# Mutating a nanobody against a bacterial ferredoxin

The target, a bacterial ferredoxin: MDTEKIKIGKLMIDRNLCIGAASCIAVAPSTFELDPDNKAVLRRKAMPPTSDATARADLEDQGVDDEMLLLAAKSCPTQAIIVYDEEGKQIYP

The starting binder, a nanobody: QVQLVESGGGLVQPGGSLRLSCAASGFTDPIVLMNWYRQVPGQGLEWVTSIFLSGKAVYADSVKGRFTVSRDNPKSTVSLQMNSLKPEDTGVYYCMANTDDYGGPQHWGQGTQVTVSS

Modelled complex:
Amino acid sequence: MDTEKIKIGKLMIDRNLCIGAASCIAVAPSTFELDPDNKAVLRRKAMPPTSDATARADLEDQGVDDEMLLLAAKSCPTQAIIVYDEEGKQIYP
Amino acid sequence: QVQLVESGGGLVQPGGSLRLSCAASGFTDPIVLMNWYRQVPGQGLEWVTSIFLSGKAVYADSVKGRFTVSRDNPKSTVSLQMNSLKPEDTGVYYCMANTDDYGGPQHWGQGTQVTVSS
């Protein structure tokens, strides 16, 4: 029986929860970086990085798949990375 | 009931080595990522390293070249070899497991104390 695959619609980062642990950057370095305040931000195609909700299609991904992006979020010790599906439903945390 | 238990902490002098273990039990879903964090007195929680089910490892810049993480999937254990220890490595080391259940919680151990002092 096939496992349902995750389809990410958008990500956002809660700057109040982020402590700069950087595990997400190590797991998915194409998509995450630290800003000057030591907070994780989302790298975007042809736009400055942001913590604001960002559509999956706008993320820098260099071939990273949705399961790896979810794992990057799950690795954050404070659960600061919020993941939504294609219908806008929060699926993590 | 799922459980993670860290062990192997202790007091060592600068330049010394320790080997930590994280033993997992009771998990029904595969652990796809095992993470090590440390709680540094007065500074909060810092990510140290993570290891994938495949054995691929990623490290914080502060520990690269000094620490090596490995996993023994049949024994459900992860080991952290810490060499060339420095006083700034002092802290409580926790392991945290991510399973492949999508919305599942993080699973944390209780921690093991590492103290590096002359």

The site combines helical target residues, including Ala26, Met68, Leu71, Lys74 and Ser75, with loop residues such as Ile6, Pro77 and Gln79. The binder's framework covers target Ala26 and Pro77, its CDR1 and CDR2 loops meet Leu71, and CDR3 hydrogen-bonds to Lys74. Nanobody numbering is sequential along the chain.

Every structure and binding outcome here comes from computational prediction, not from measurement.

## CDR2 and CDR3 along the target helix

As far as binding goes, glycine in place of Phe52, leucine in place of Asn98 and isoleucine in place of Thr99 are together predicted to be very detrimental. The variant has no reliable pose, but the likely costs are visible: glycine cannot cover target Met68 and Leu71, and leucine lacks the amide with which Asn98 bonds to the target's Lys74 backbone.

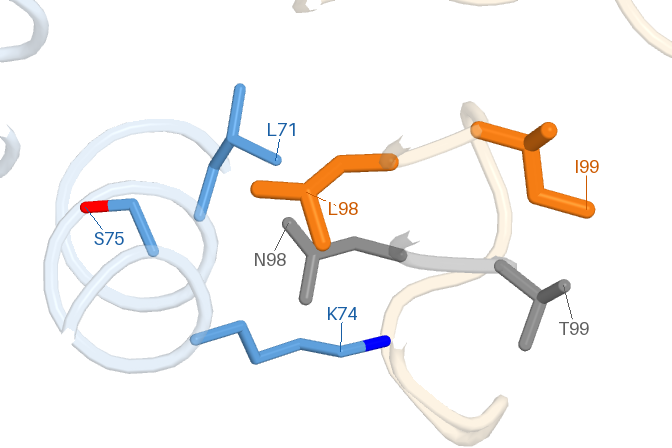
Leucine in place of Asn98 and isoleucine in place of Thr99 near target Leu71, Lys74 and Ser75, with old side chains gray, new ones orange and target residues blue. In every panel, a dashed line is a polar contact in that particular model; the text follows the consensus of the predictions, so the two can differ.

Glycine in place of Leu33, with tyrosine in place of both Phe52 and Asp101, probably leaves the modelled binder holding the target far less tightly. Its placement is uncertain. Tyr52 may bring a hydroxyl to a greasy patch, and losing Asp101 removes a negative charge near target Lys74.

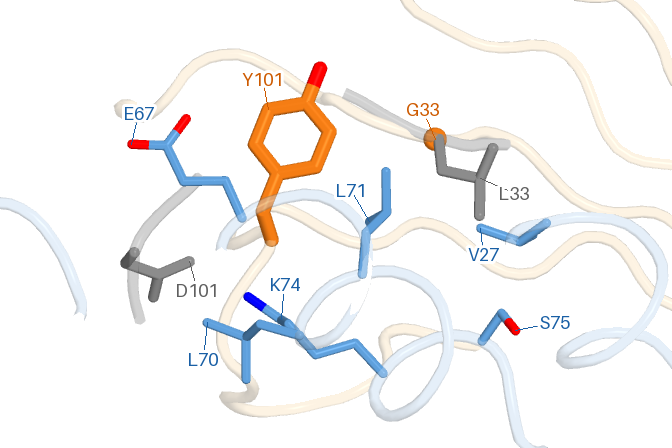
Tyrosine in place of Asp101 and glycine in place of Leu33, laid onto the earlier pose near target Val27, Leu71, Lys74 and Ser75.

The variant with leucine in place of Phe52 and arginine in place of Lys56 is predicted to engage the target more strongly, and becomes the running best. Leu52 covers target Met68 and Leu71 as the ring did, perhaps more comfortably, while Arg56 grazes Met68 where lysine had no steady contact. Binder Met96 loosens against target Ser75 and Gln106 loses its bond to the Lys74 backbone, so the contacts do not fully explain the gain.

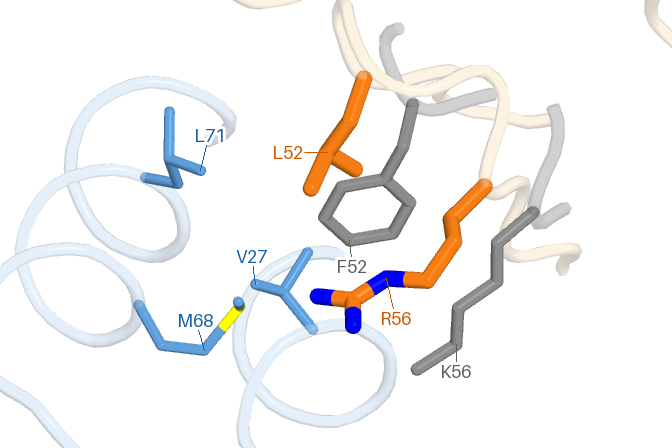
Leucine in place of Phe52 and arginine in place of Lys56 near target Val27, Met68 and Leu71.

## Around the target's Lys74

For predicted binding, isoleucine in place of Leu33 with proline in place of Thr99 is severely detrimental. No dependable pose emerges. Leu33 rests against target Lys74 and Ser75, and Thr99 bonds to Lys74 through its backbone, which proline's ring could distort.

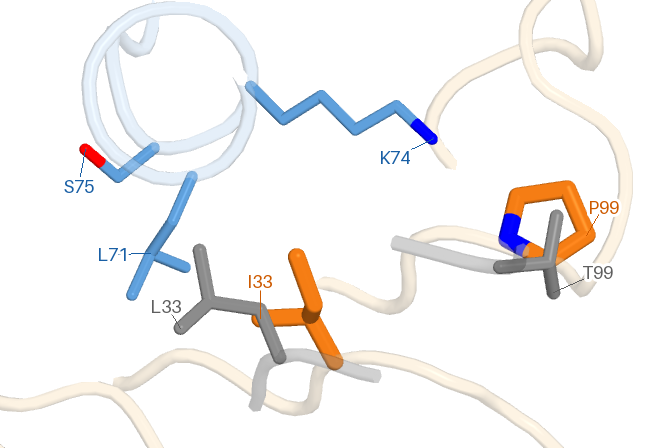
Isoleucine in place of Leu33 and proline in place of Thr99 beside target Leu71, Lys74 and Ser75.

Tryptophan in place of Thr99 and lysine in place of Asp101 are expected to leave the binder much more loosely attached. Both original residues make backbone hydrogen bonds to target Lys74. The new pose is unresolved, but added bulk and a positive charge could each be unwelcome beside that lysine.

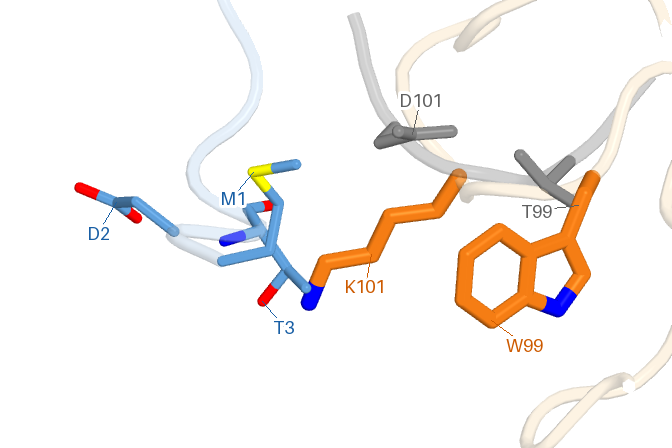
Lysine in place of Asp101 and tryptophan in place of Thr99, laid onto the earlier pose near target Met1, Asp2 and Thr3.

With aspartate in place of Thr99 and phenylalanine in place of Tyr102, the variant is modelled as engaging far more weakly than the running best. Phe102 still meets target Ile6 and Leu70 but loses tyrosine's bond to the Ile6 backbone. Binder positions 99 and 101 both lose their bonds to target Lys74, and Val32 and Val58 lose their packing, suggesting a wider shift.

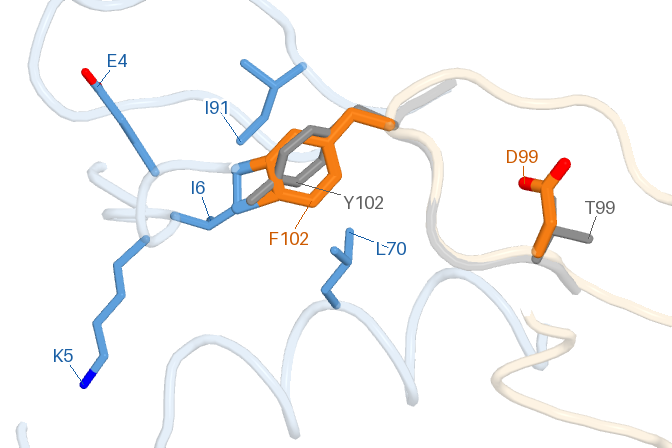
Phenylalanine in place of Tyr102 and aspartate in place of Thr99 near target Ile6, Leu70 and Ile91.

In binding terms, glutamate in place of Thr99 with serine in place of Gly103 is predicted to be detrimental. Ser103 skims target Ile91 and Tyr92, as glycine did. Glu99 loses the backbone bond to target Lys74, so an opposite charge apparently does not substitute for that geometry.

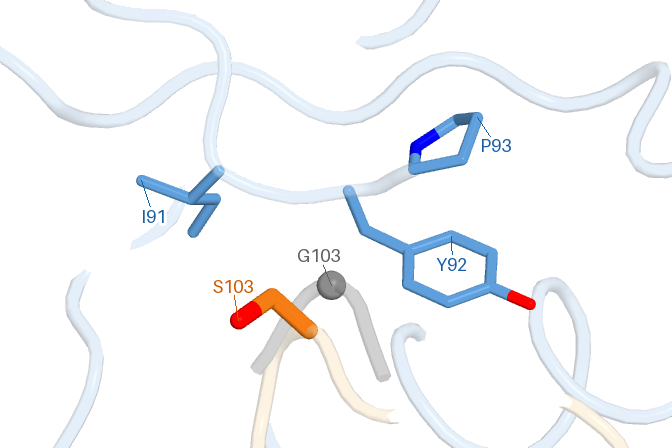
Serine in place of Gly103 beside target Ile91, Tyr92 and Pro93.

Lysine in place of Tyr102 and asparagine in place of Gly103 probably weaken the binder's predicted grip greatly. No pose is trustworthy. Lysine brings charge to a position facing the target's nonpolar Ile6 and Leu70, and asparagine may restrict a flexible turn.

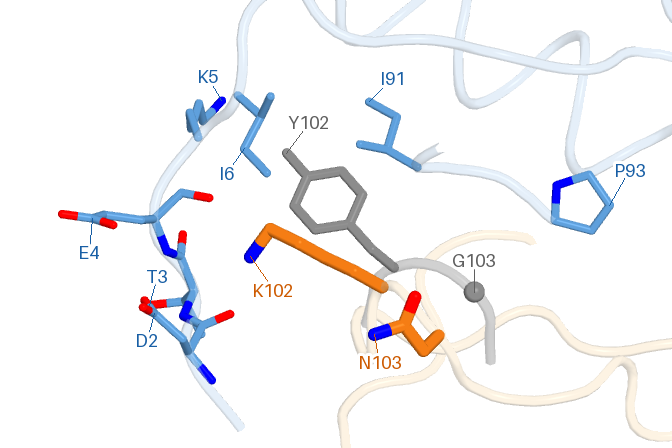
Lysine in place of Tyr102 and asparagine in place of Gly103, laid onto the earlier pose near target Glu4, Lys5, Ile6 and Ile91.

## The patch at the target's Ala26 and Val27

The variant with phenylalanine in place of both Val58 and Tyr59 is computed to engage more strongly, and takes over as the running best. Val58 sat against target Ala26, whereas Phe58 reaches Val27, plausibly burying more nonpolar surface. Phe59 only brushes Ala26, where tyrosine had no steady contact, though its share cannot be separated.

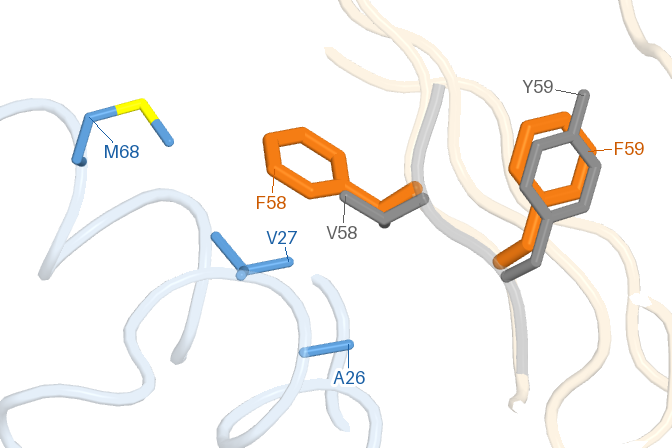
Phenylalanine in place of Val58 and Tyr59 near target Ala26, Val27 and Met68.

## CDR3 and the target's Cys76 loop

Where binding is concerned, glutamine in place of Asn98, histidine in place of Thr99 and tyrosine in place of Gln106 are predicted to be highly detrimental. The complex cannot be placed reliably. All the original residues hydrogen-bond to target Lys74 or Cys76, and larger replacements may upset that spacing.

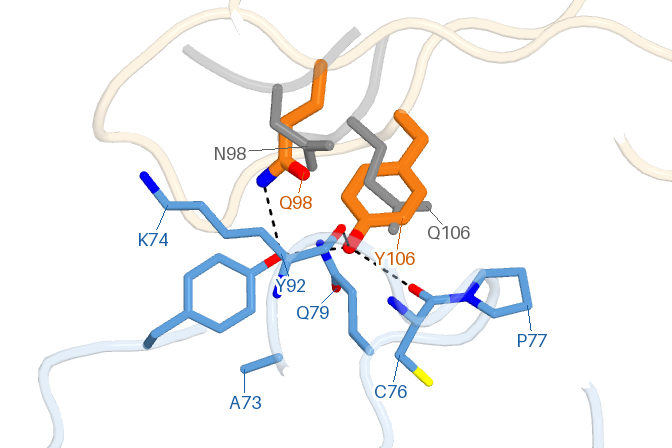
Tyrosine in place of Gln106 and glutamine in place of Asn98 near target Lys74, Cys76, Gln79 and Tyr92.

Tyrosine in place of Asp101 and asparagine in place of Gln106 are expected to leave binding much looser. Position 101 hardly meets target Lys74 before or after, although its charge is now gone. Asn106 stays against target Gln79 but, in this variant, misses glutamine's bond to the Cys76 backbone.

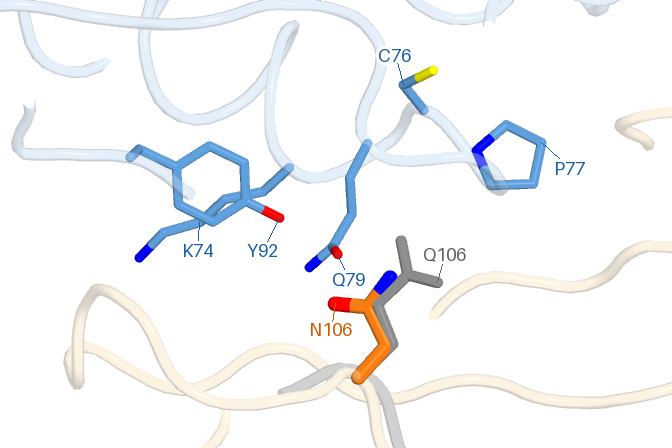
Asparagine in place of Gln106 among target Lys74, Cys76, Pro77 and Gln79.

With leucine in place of Arg56 and arginine in place of Gln106, predicted engagement falls far below the running best's. The pose is indeterminate. Arg56 only grazed target Met68, so the likelier problem is fitting long, charged arginine where Gln106 bonded to the target's Cys76 backbone.

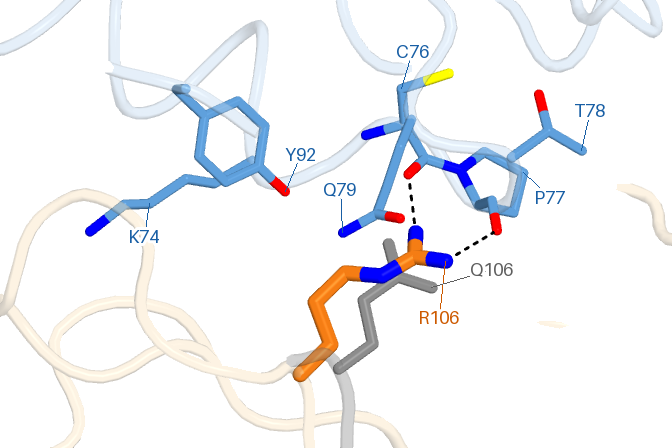
Arginine in place of Gln106 near target Lys74, Cys76, Gln79 and Tyr92.

For binding, isoleucine in place of Leu33, leucine in place of Tyr102 and asparagine in place of Gln106 are jointly predicted to be beneficial, giving a new running best. Ile33 adds target Leu71 to its contacts with Lys74 and Ser75. Leu102 nestles among target Ile6, Leu70 and Ile91, where tyrosine in the previous running best met just Ile6. Asn106 bonds to the target backbone at Pro77 as well as Cys76.

Neighbors adjust too: binder Asn35 settles against Ser75, Gly104 bonds to Gln79, and Asn98 trades its bond to the Lys74 backbone for one to Tyr92. Ile33 and Asn106 each appeared in a losing variant earlier, so a combination's result is no verdict on its parts.

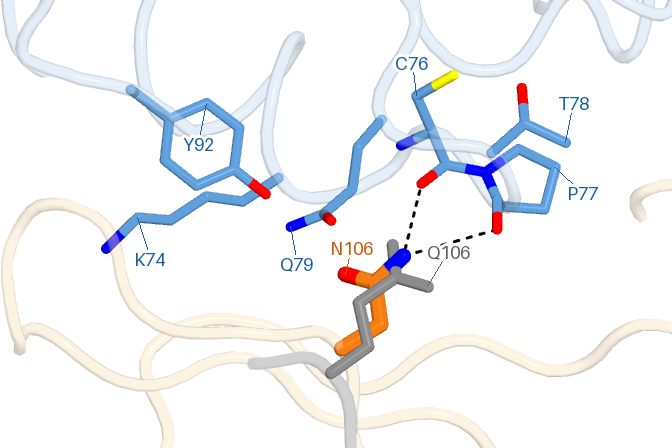
Asparagine in place of Gln106 beside target Cys76, Pro77, Gln79 and Tyr92.

## The target's Ser75 and its nonpolar flanks

Leucine in place of Asn35, phenylalanine in place of Leu52 and tyrosine in place of Leu102 probably leave the modelled complex far weaker. No firm pose results. The restored rings may fit their nonpolar patches less well, and Leu35 removes a polar partner from beside target Ser75.

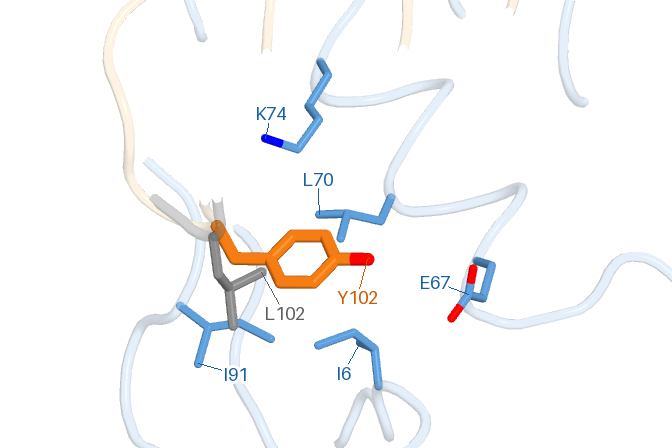
Tyrosine in place of Leu102 near target Ile6, Leu70, Lys74 and Ile91.

The variant with threonine in place of Ser50, tryptophan in place of Met96 and serine in place of Gly103 is predicted to engage less strongly than the running best. Thr50 touches the target only lightly, as serine did. Trp96 presses on target Ser75 and Pro77, which methionine skimmed, and binder Asn35 and Asn98 gain bonds to the target backbone. However, Ser103 loses glycine's backbone bond to target Ile91, and Asn106 lets go of Cys76 and Gln79, losses that seem to outweigh the gains.

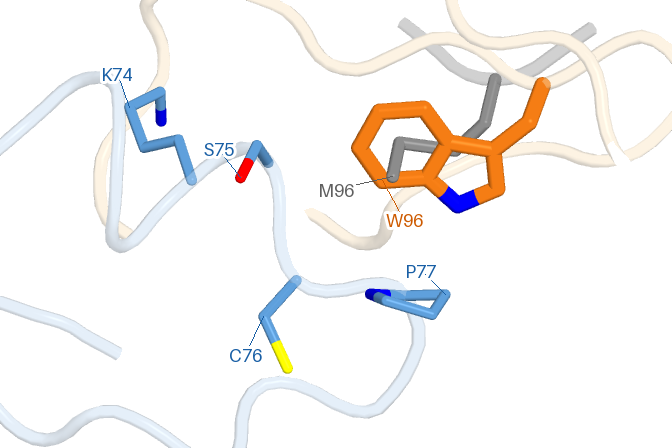
Tryptophan in place of Met96 beside target Lys74, Ser75, Cys76 and Pro77.

As to binding, histidine in place of both Asn35 and Asp100, with serine in place of Gly104, is computed to be strongly detrimental. The pose is doubtful. Asp100 had little contact, but His35 may crowd target Ser75, and Ser104 may disturb glycine's backbone bond to target Gln79.

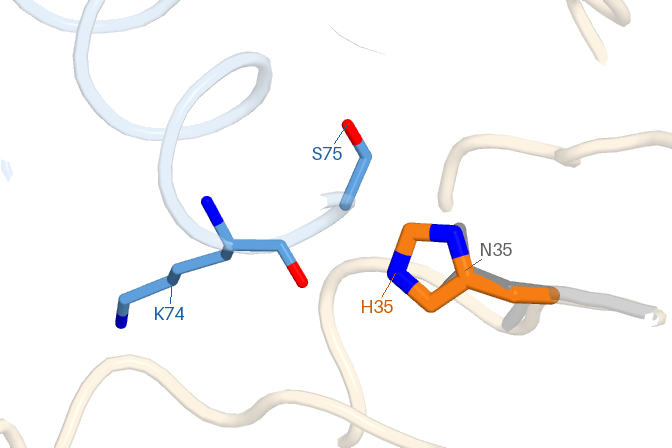
Histidine in place of Asn35, laid onto the earlier pose near target Lys74 and Ser75.

Methionine in place of Leu52 and arginine in place of Gly103 are expected to leave the binder far less tightly bound. No convincing pose remains. Methionine could in principle still cover target Met68 and Leu71, so suspicion falls more on arginine, which burdens the turn that bonds to target Ile91.

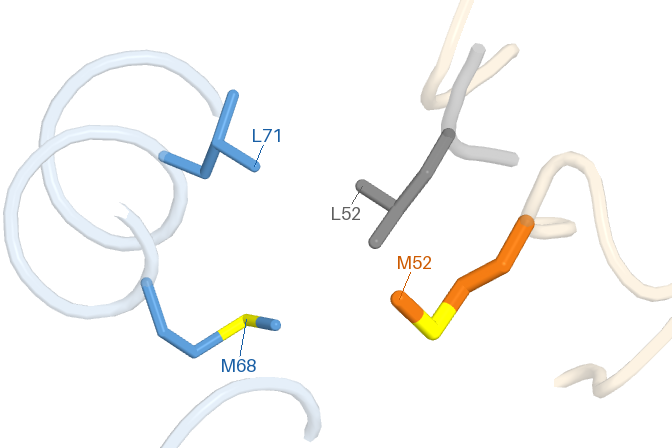
Methionine in place of Leu52 beside target Met68 and Leu71.

With glutamine in place of Asn35, lysine in place of Asn98 and tryptophan in place of Leu102, the variant is predicted to engage much more weakly than the running best. Its position is unsettled. Each side chain grows at a close contact, and Lys98 would put positive charge where asparagine lies against target Lys74 and bonds to Tyr92.

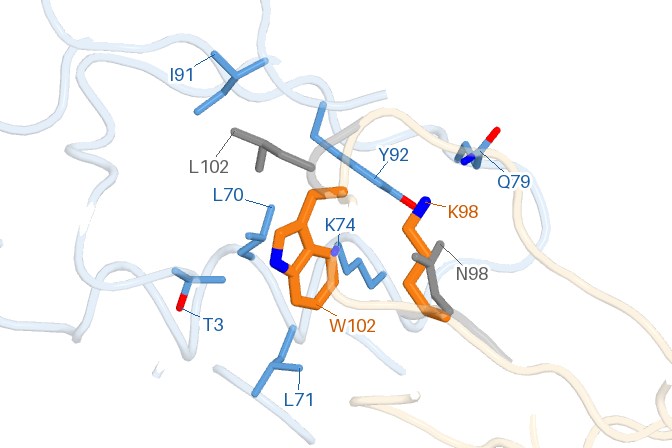
Tryptophan in place of Leu102 and lysine in place of Asn98, laid onto the earlier pose near target Leu70, Lys74, Ile91 and Tyr92.

## The whole interface

The best design carries Ile33, Leu52, Arg56, Phe58, Phe59, Leu102 and Asn106. It is predicted to bind far better than the starting nanobody, with a confidently modelled interface.

Its sequence: QVQLVESGGGLVQPGGSLRLSCAASGFTDPIVIMNWYRQVPGQGLEWVTSILLSGRAFFADSVKGRFTVSRDNPKSTVSLQMNSLKPEDTGVYYCMANTDDLGGPNHWGQGTQVTVSS

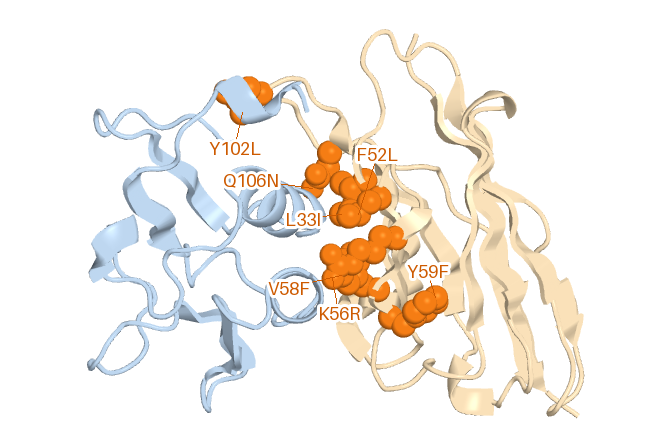
The final complex, with the target pale blue, the binder pale orange and side chains that differ from the start as orange spheres.

The predictions favor medium-sized aliphatic side chains on the target's nonpolar patches: binder Ile33 and Leu52 around Leu71, and Leu102 among Ile6, Leu70 and Ile91. A ring suits binder position 58, over target Ala26 and Val27. Framework Tyr37, Trp47 and Trp108, never varied, support the interface around target Ser23 and Pro77.

They also favor compact polar residues at binder positions 35, 98, 99 and 106, along the target stretch from Lys74 to Gln79, and glycines at 103 and 104, whose backbones bond to target Ile91 and Gln79. They disfavor replacing Thr99, Asp101 or those glycines, enlarging Asn35 or Asn98, and adding positive charge to CDR3. Because every variant combines mutations, these preferences are inferences from groups of changes.